The target is a DUF4176 domain-containing protein, and the sequence used here may represent a single domain of it. Its binding site is a largely hydrophobic patch of strands, bordered by a lysine-rich loop and by acidic residues in helices. The binder is a nanobody (VHH), numbered sequentially along its chain. All structures and outcomes described here are computed predictions, and none has been tested experimentally.

Target sequence: MVMNKKIEQLLPIGTVVRIKGAKKRIMIHGIMIKIGDTNYDYAGVLYPEGLLGTESQIAFQAEDIDKIDFIGFIDAERQAFIAEQVIKQESEESNE

Starting nanobody: QVQLVETGGGLVQAGGSLRLSCAASGRTFSGYAMAWFRQAPGTEREFVALIDADDRTNYADSVKGRFVISRDNDKNMAYLQMNSLKSEDTAIYYCGASLVARPDYFGKGPLGVYWGQGTQVTVSS

The predicted pose of the binder on its target:
Amino acid sequence: MVMNKKIEQLLPIGTVVRIKGAKKRIMIHGIMIKIGDTNYDYAGVLYPEGLLGTESQIAFQAEDIDKIDFIGFIDAERQAFIAEQVIKQESEESNE
Amino acid sequence: QVQLVETGGGLVQAGGSLRLSCAASGRTFSGYAMAWFRQAPGTEREFVALIDADDRTNYADSVKGRFVISRDNDKNMAYLQMNSLKSEDTAIYYCGASLVARPDYFGKGPLGVYWGQGTQVTVSS
Repeated sequence: MVMNKKIEQLLPIGTVVRIKGAKKRIMIHGIMIKIGDTNYDYAGVLYPEGLLGTESQIAFQAEDIDKIDFIGFIDAERQAFIAEQVIKQESEESNE
Repeated sequence: QVQLVETGGGLVQAGGSLRLSCAASGRTFSGYAMAWFRQAPGTEREFVALIDADDRTNYADSVKGRFVISRDNDKNMAYLQMNSLKSEDTAIYYCGASLVARPDYFGKGPLGVYWGQGTQVTVSS
């Protein structure tokens, strides 16, 4: 089954976003996060404070993003990692 | 140290009113969504009301028209005005805070959600 979201569309870590209905910004520091039985597109920390403790982290989905203020670093290494994750996902969707 | 403390619970007769307060300390929550959830014995915690940082509100169908959520950012407070109370409203009421203003996020993950200790509301006939 094809999900509505594609790994190729994930924002890079270091991206700074605004969340719908919130007035603090978040810097993305993780992608494809599983917490318990729930998958999240992103995990992030408060901007500009960063990681102050576990309570300063938040998991969220791409649809929760209201605005992107800064797009994180993208290079060949990052793109190779994403390509590997796409292949892994396609393999898992094909296996039974 | 971040704390949310609920007050205003108690015993009230059906048809009556109560106002719950949630006092926050250790962090300013004006940029967060604030929410009320409740839990009756033997059940899971259920959504009641939410107010986001832009003062937009969302209510469970069971309380629409009877409950009003509000906030006072200068005092770092959130409130739940409960009117036309029913026996079914009997529960422990919890105040919560999160940057993600979606009720299902308050119940799904431990990350980024703050909770108070709860206040008992008992509605008698």

In the starting model, the binder's CDR3 covers target strand residues including I26, I35, I58, A59 and F60, while CDR1 and CDR2 form backbone hydrogen bonds with the target loop running from G21 to K24. Each variant is made from, and compared with, the best design so far, called the parent.

The first variant carries L111->V in CDR3, where the leucine rests against target I35, Q57, I58 and A59. It is predicted to bind worse than the parent, and leucine is kept. The variant cannot be placed reliably on the target, but the shorter valine plausibly fails to span this surface.

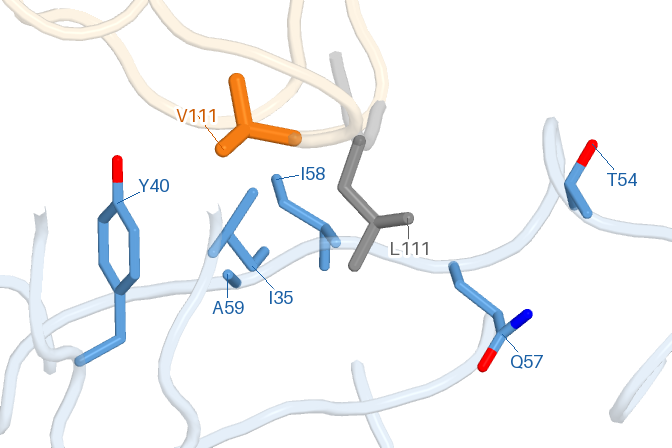
L111->V beside target I35, Y40, Q57, I58 and A59, with the old side chain in gray, the new one in orange and target residues in blue. The close-ups each come from a single predicted structure, whose polar contacts are dashed; the discussion ignores those that don't recur across predictions.

L99->I alters a CDR3 leucine that contacts target K24, I26 and I58. Predicted binding rises, and this variant becomes the parent. The isoleucine retains K24 and I26 and exchanges I58 for I19 and L46. As the two side chains are isomers, the gain probably comes from shape, with branching nearer the backbone suiting this hydrophobic patch.

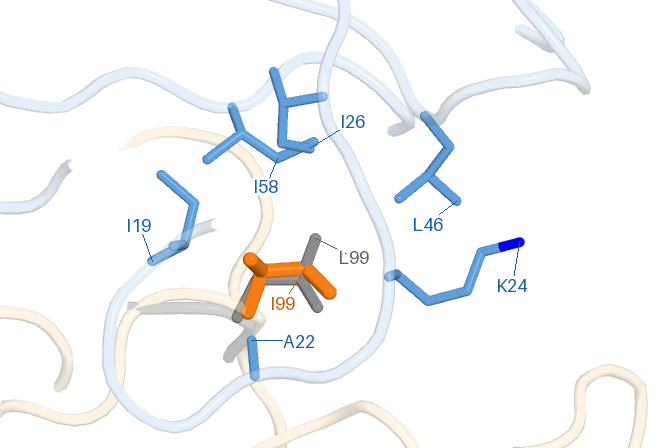
L99->I among target I19, K24, I26, L46 and I58.

G31->N, A53->T and G112->V change three binder residues whose backbones hydrogen-bond to those of target K23, G21 and Q57, respectively. Introducing them greatly lowers the predicted affinity, and no dependable binding mode emerges. Larger side chains may obstruct the close approach of the backbones, although the effect cannot be assigned to any one substitution.

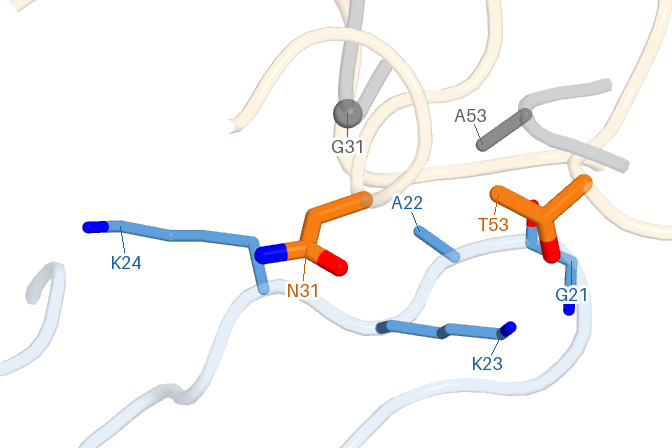
A53->T and G31->N alongside target G21, A22, K23 and K24.

V100->R replaces a CDR3 valine that only grazes target I19, I58, A59, F60 and D64. Relative to the parent, the computed result is far worse, and the binder's placement is uncertain. Although D64 offers a possible charge partner, the surroundings are mostly nonpolar and probably accommodate a long, charged side chain poorly.

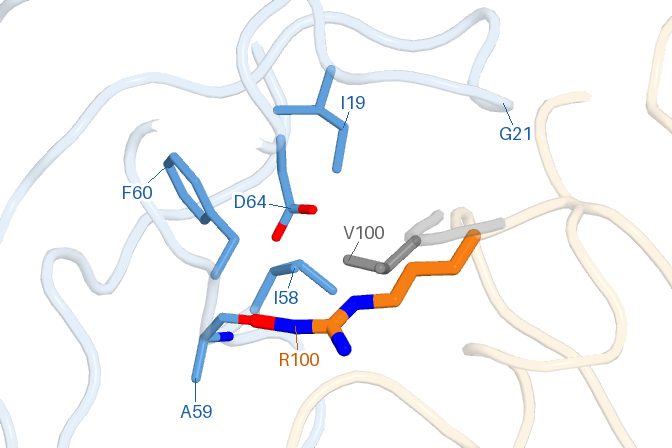
V100->R with target I19, I58, A59, F60 and D64.

The next variant combines G31->F, A53->H and Y114->L. In the parent, G31 and A53 bond to the backbone of the target loop, and Y114 lightly brushes target E55 and S56. Modelled binding is about level, so the parent is retained. The binder shifts, however: F31 lies against target K24, L46 and E49, and H53 against A22 and K23, and neither keeps its backbone bond. Binder A101 now bonds to target G21, and V100 settles against I58. The new contacts seem roughly to repay those lost.

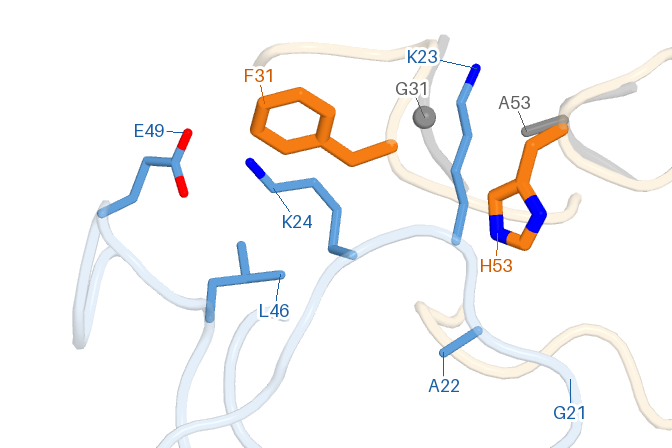
A53->H and G31->F near target G21 to K24, L46 and E49, with the parent superimposed on the new pose.

Y32->R, A53->V and I99->R involve all three CDRs. Binder Y32 has marginal contact with target K24 and L46, A53 sits against G21 to K23, and I99 meets I19, K24, I26 and L46. Together the substitutions sharply reduce the expected affinity. R32 gains a hydrogen bond to the backbone of target E55, but V53 retains only K23, R99 lies on L46 and I58, and the backbone bonds from binder positions 31 and 53 disappear. Loss of these bonds and added positive charge near the target's lysines are both plausible causes.

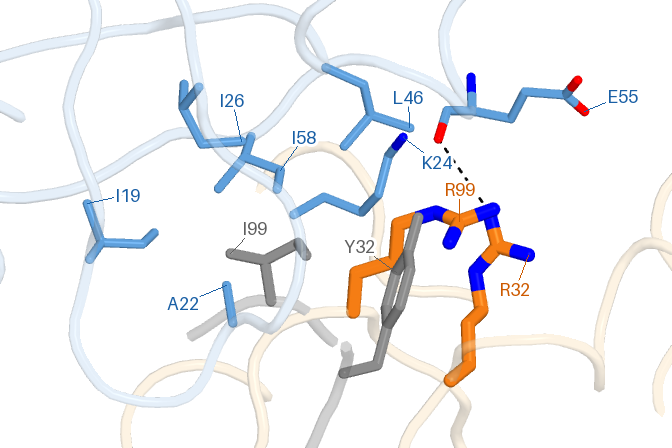
I99->R and Y32->R with target I19, K24, I26, L46, E55 and I58.

G31->E, D52->R and L111->F affect the binder's backbone bond to target K23, its contact with G21 and its packing around I35 and A59, respectively. The variant is predicted to be far worse than the parent and has no well-defined position on the target. Reversing the charge at binder position 52, next to a lysine-rich loop, may be unfavorable, but the phenylalanine cannot be judged separately from the two charge changes.

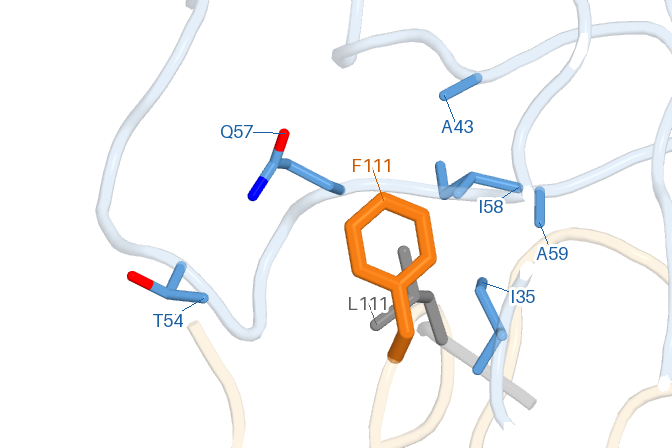
L111->F beside target I35, A43, Q57, I58 and A59.

T28->D changes a CDR1 threonine that has no persistent contact with the target. Predicted binding goes up, and the substitution joins L99->I in the parent. The aspartate makes no lasting contact either, so the contacts do not explain the gain. Longer-range attraction to the target's lysines or an effect on CDR1 conformation is possible.

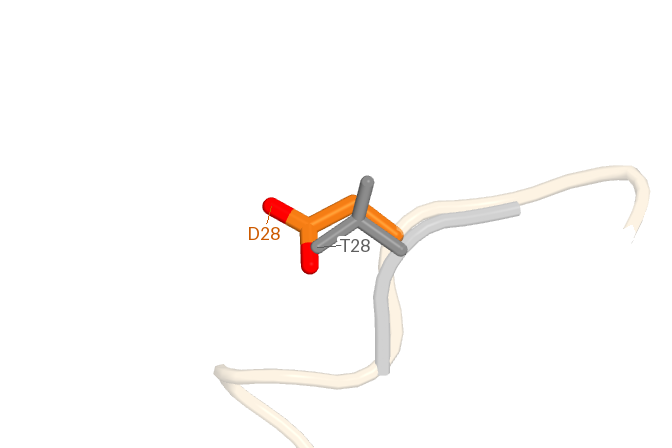
T28->D, with no target residue near enough to be shown.

G31->S adds a small side chain to the binder glycine that bonds to the backbone of target K23. This substitution alone greatly lowers the predicted affinity. The serine touches target K24, but the backbone bond is gone, as are the contacts of binder D52, A53 and I99 with target G21, A22 and I19, respectively. A small local change thus appears to unsettle all three CDRs.

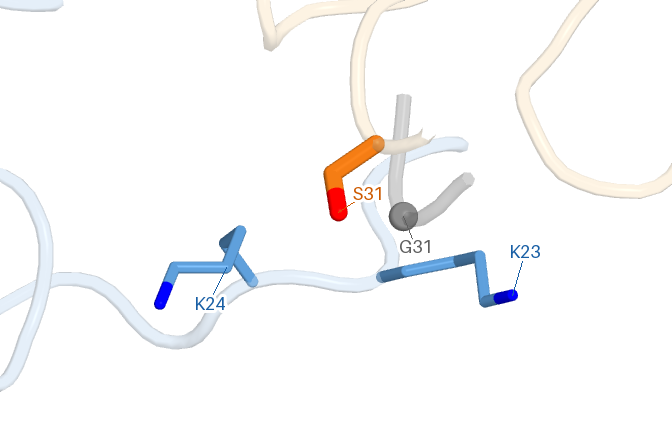
G31->S next to target K23 and K24.

D52->R, L111->H and G112->V are made together. Binder D52 contacts target G21, L111 covers I35, Q57 and A59, and G112 in this parent bonds to the backbones of both E55 and Q57. The computed outcome is far worse, with no trustworthy arrangement of the complex. Charge repulsion at 52, a polar ring at 111 and crowding at 112 could each contribute.

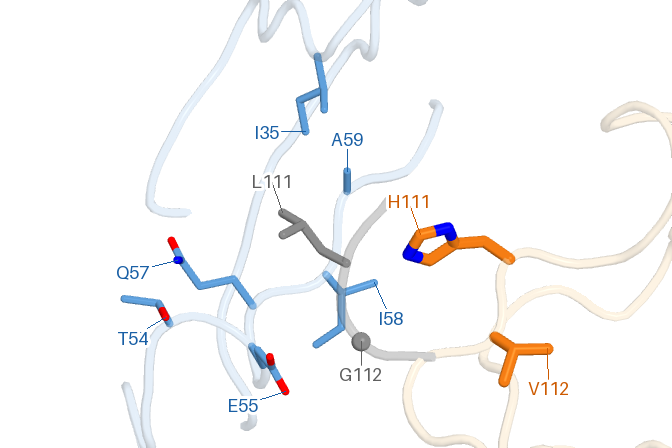
L111->H and G112->V near target I35, E55, Q57, I58 and A59, with the variant superimposed on the parent's pose.

P110->G removes a CDR3 proline that leans on target Y40. Predicted binding is essentially unchanged, and the parent keeps its proline. The glycine has no stable target contact, which suggests that neither the proline's packing nor its rigidity contributes much here.

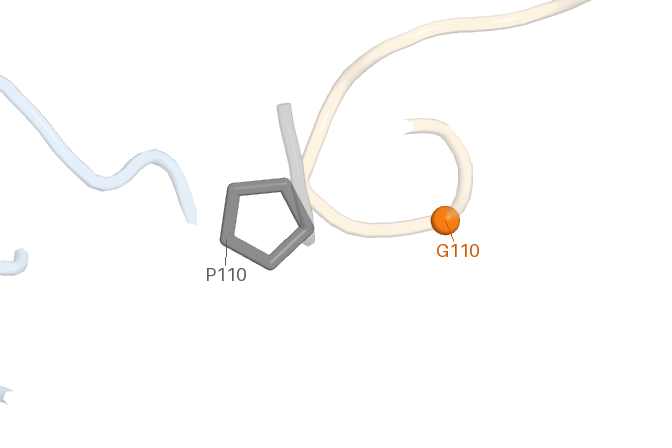
P110->G, with the parent superimposed on the new pose and no target residue near enough to be shown.

Another variant combines D54->N, V100->I and L111->W. Binder D54 forms a salt bridge with target K23, V100 sits loosely near I58 and F60, and L111 contacts I35, Q57 and A59. Introducing the three raises the predicted affinity, and all pass into the parent. N54 gives up the salt bridge and only skims G21 and K23, whereas I100 fits against I58 and F60, and W111 adds I33 to the leucine's contacts. Fuller coverage of the hydrophobic strands probably outweighs the lost ion pair, although no variant separates the three contributions.

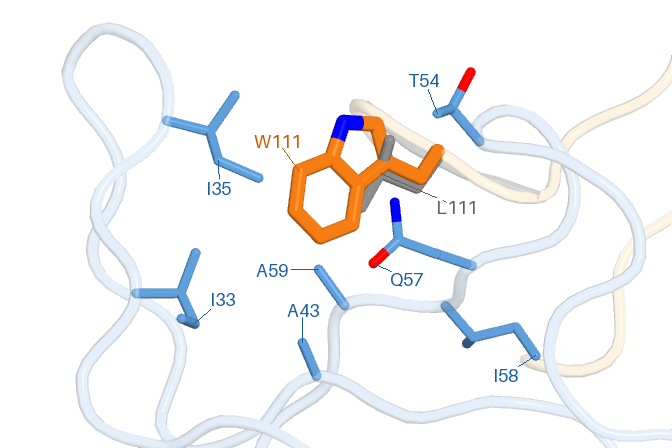
L111->W with target I33, I35, A43, Q57, I58 and A59.

N54->P, Y105->D and Y114->F replace that asparagine and two CDR3 tyrosines. Binder N54 lies at the fringe of target G21 and K23, Y105 rests on A59 and hydrogen-bonds to its backbone, and Y114 grazes E55 and S56. The variant is predicted to bind far worse than the parent. P54 contacts G21 and F114 stays near E55, but D105 loses the tyrosine's interactions and brings a negative charge close to target D64. Binder G112 also loses its bond to E55. The repulsion and the missing hydrogen bonds are likely contributors.

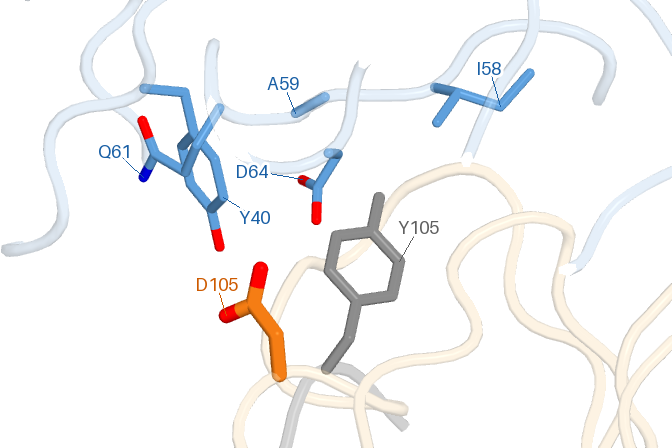
Y105->D among target Y40, I58, A59, Q61 and D64.

Y114->S changes only the binder tyrosine that lightly touches target E55 and S56. Modelled binding falls steeply. The serine has no sustained contact, and the bond from binder G112 to target E55 is again lost, even though I100 and W111 gain contacts with target I19 and I58. The tyrosine may help position this end of CDR3. Leucine was tolerated here alongside other substitutions in a shifted pose, so the requirement need not be for tyrosine itself.

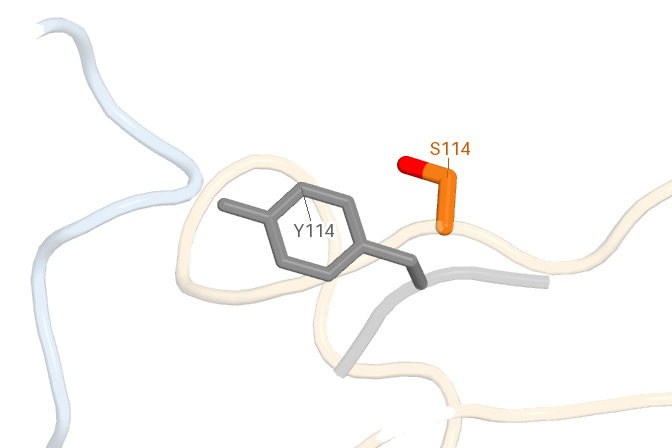
Y114->S, with the parent overlaid on the new pose and no target residue within drawing distance.

G31->D, N54->L and R102->Y alter the binder's backbone link to target K23, its faint contact with G21 and K23, and its salt bridge to D64, respectively. Introducing them greatly lowers the expected affinity, and the complex is too uncertain for new contacts to be read. Tyrosine cannot supply the arginine's charge, and replacing G31 has already proved costly alone, so either could account for much of the loss.

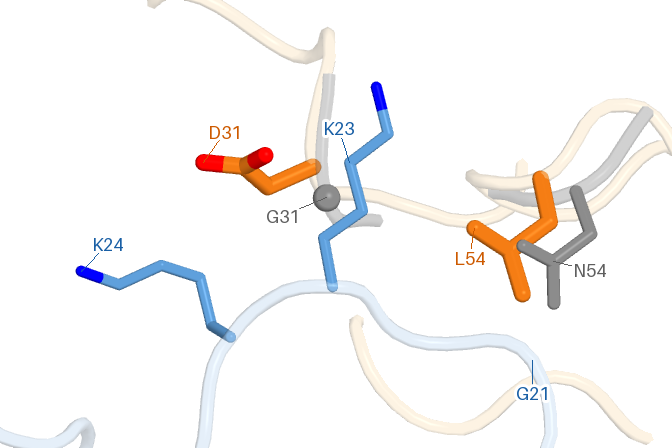
G31->D and N54->L beside target G21, K23 and K24.

G31->S is then made in the parent that carries N54, I100 and W111, where the glycine still bonds to target K23. The prediction is again far worse. As before, the serine trades that backbone bond for contact with K24, and the added CDR3 packing apparently cannot compensate.

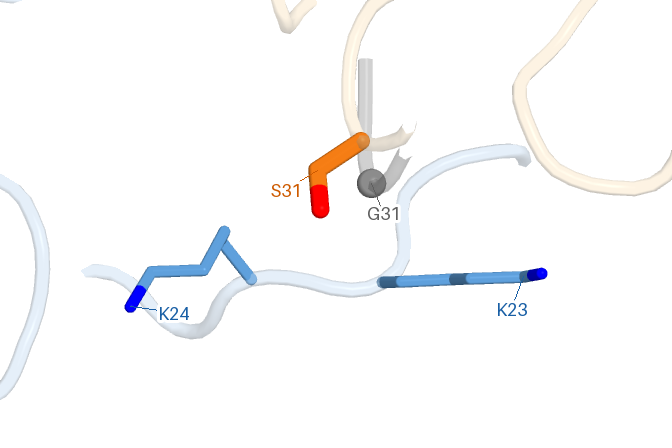
G31->S shown with target K23 and K24.

A53->W enlarges the CDR2 alanine that bonds to the backbone of target G21 and nestles against A22 and K23. Predicted binding drops far below that of the parent. The tryptophan still touches A22 and K23, but the backbone bonds at binder positions 31 and 53 are lost, along with the contacts of D52 with target G21 and of I99 with I19. Binder A101 and R102 form new interactions with G21. The indole probably displaces the binder from the loop; histidine at this position may have been tolerated because it is smaller or because F31 supplied other contacts.

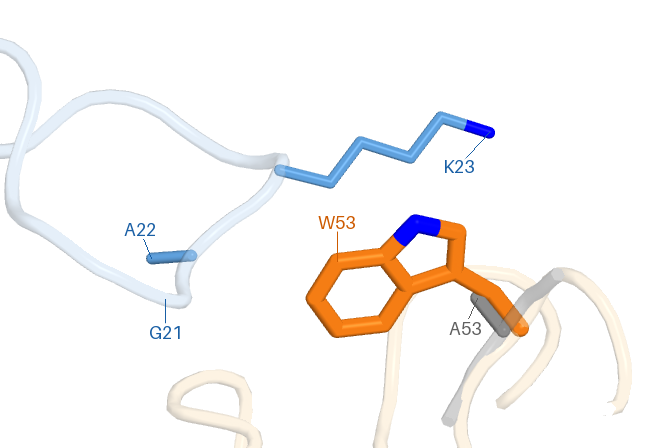
A53->W against target G21, A22 and K23, with the parent superimposed on the new pose.

The best design overall carries T28->D, D54->N, L99->I, V100->I and L111->W. It is predicted to bind far better than the starting nanobody, and its interface is modelled with confidence.

Final nanobody: QVQLVETGGGLVQAGGSLRLSCAASGRDFSGYAMAWFRQAPGTEREFVALIDANDRTNYADSVKGRFVISRDNDKNMAYLQMNSLKSEDTAIYYCGASIIARPDYFGKGPWGVYWGQGTQVTVSS

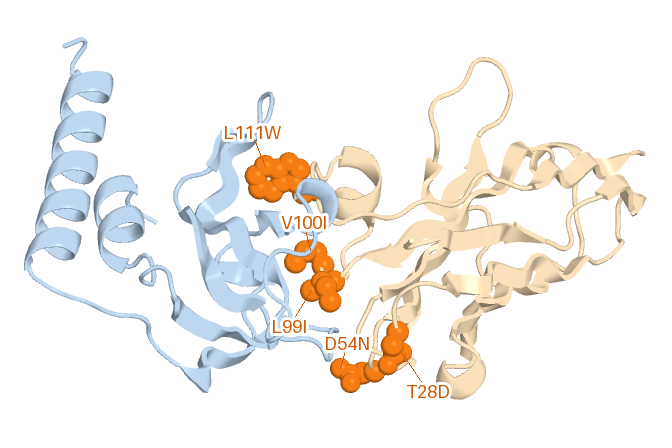
The whole final complex, with the target in pale blue, the binder in pale orange and the side chains that differ from the start as orange spheres.

The predictions favor a binder whose CDR3 covers the target's strands with well-fitted hydrophobic side chains. Isoleucine suits binder position 99, against target I19, K24 and L46. Isoleucine at 100, against I58 and F60, and tryptophan at 111, across I33, I35, Q57 and A59, are favored as a set with N54. Around this core, binder R102 pairs with target D64 and Y105 bonds to A59, though both were replaced only in combination. Aspartate at 28 helps without steady contact, tyrosine at 114 is much preferred to serine despite its light contact, and the proline at 110 appears dispensable.

The predictions also favor small residues where the backbones meet: binder G31 at target K23, A53 at G21, and G112 at E55 and Q57. Serine at 31 and tryptophan at 53 are each very costly, and the one tolerated combination of larger residues there brings no gain; the evidence for G112 comes only from combined substitutions. Arginine at 100 and valine at 111 are also best avoided, as are, less certainly, arginine at 52 or 99 near the target's lysine-rich loop and an acidic residue at 105 beside target D64.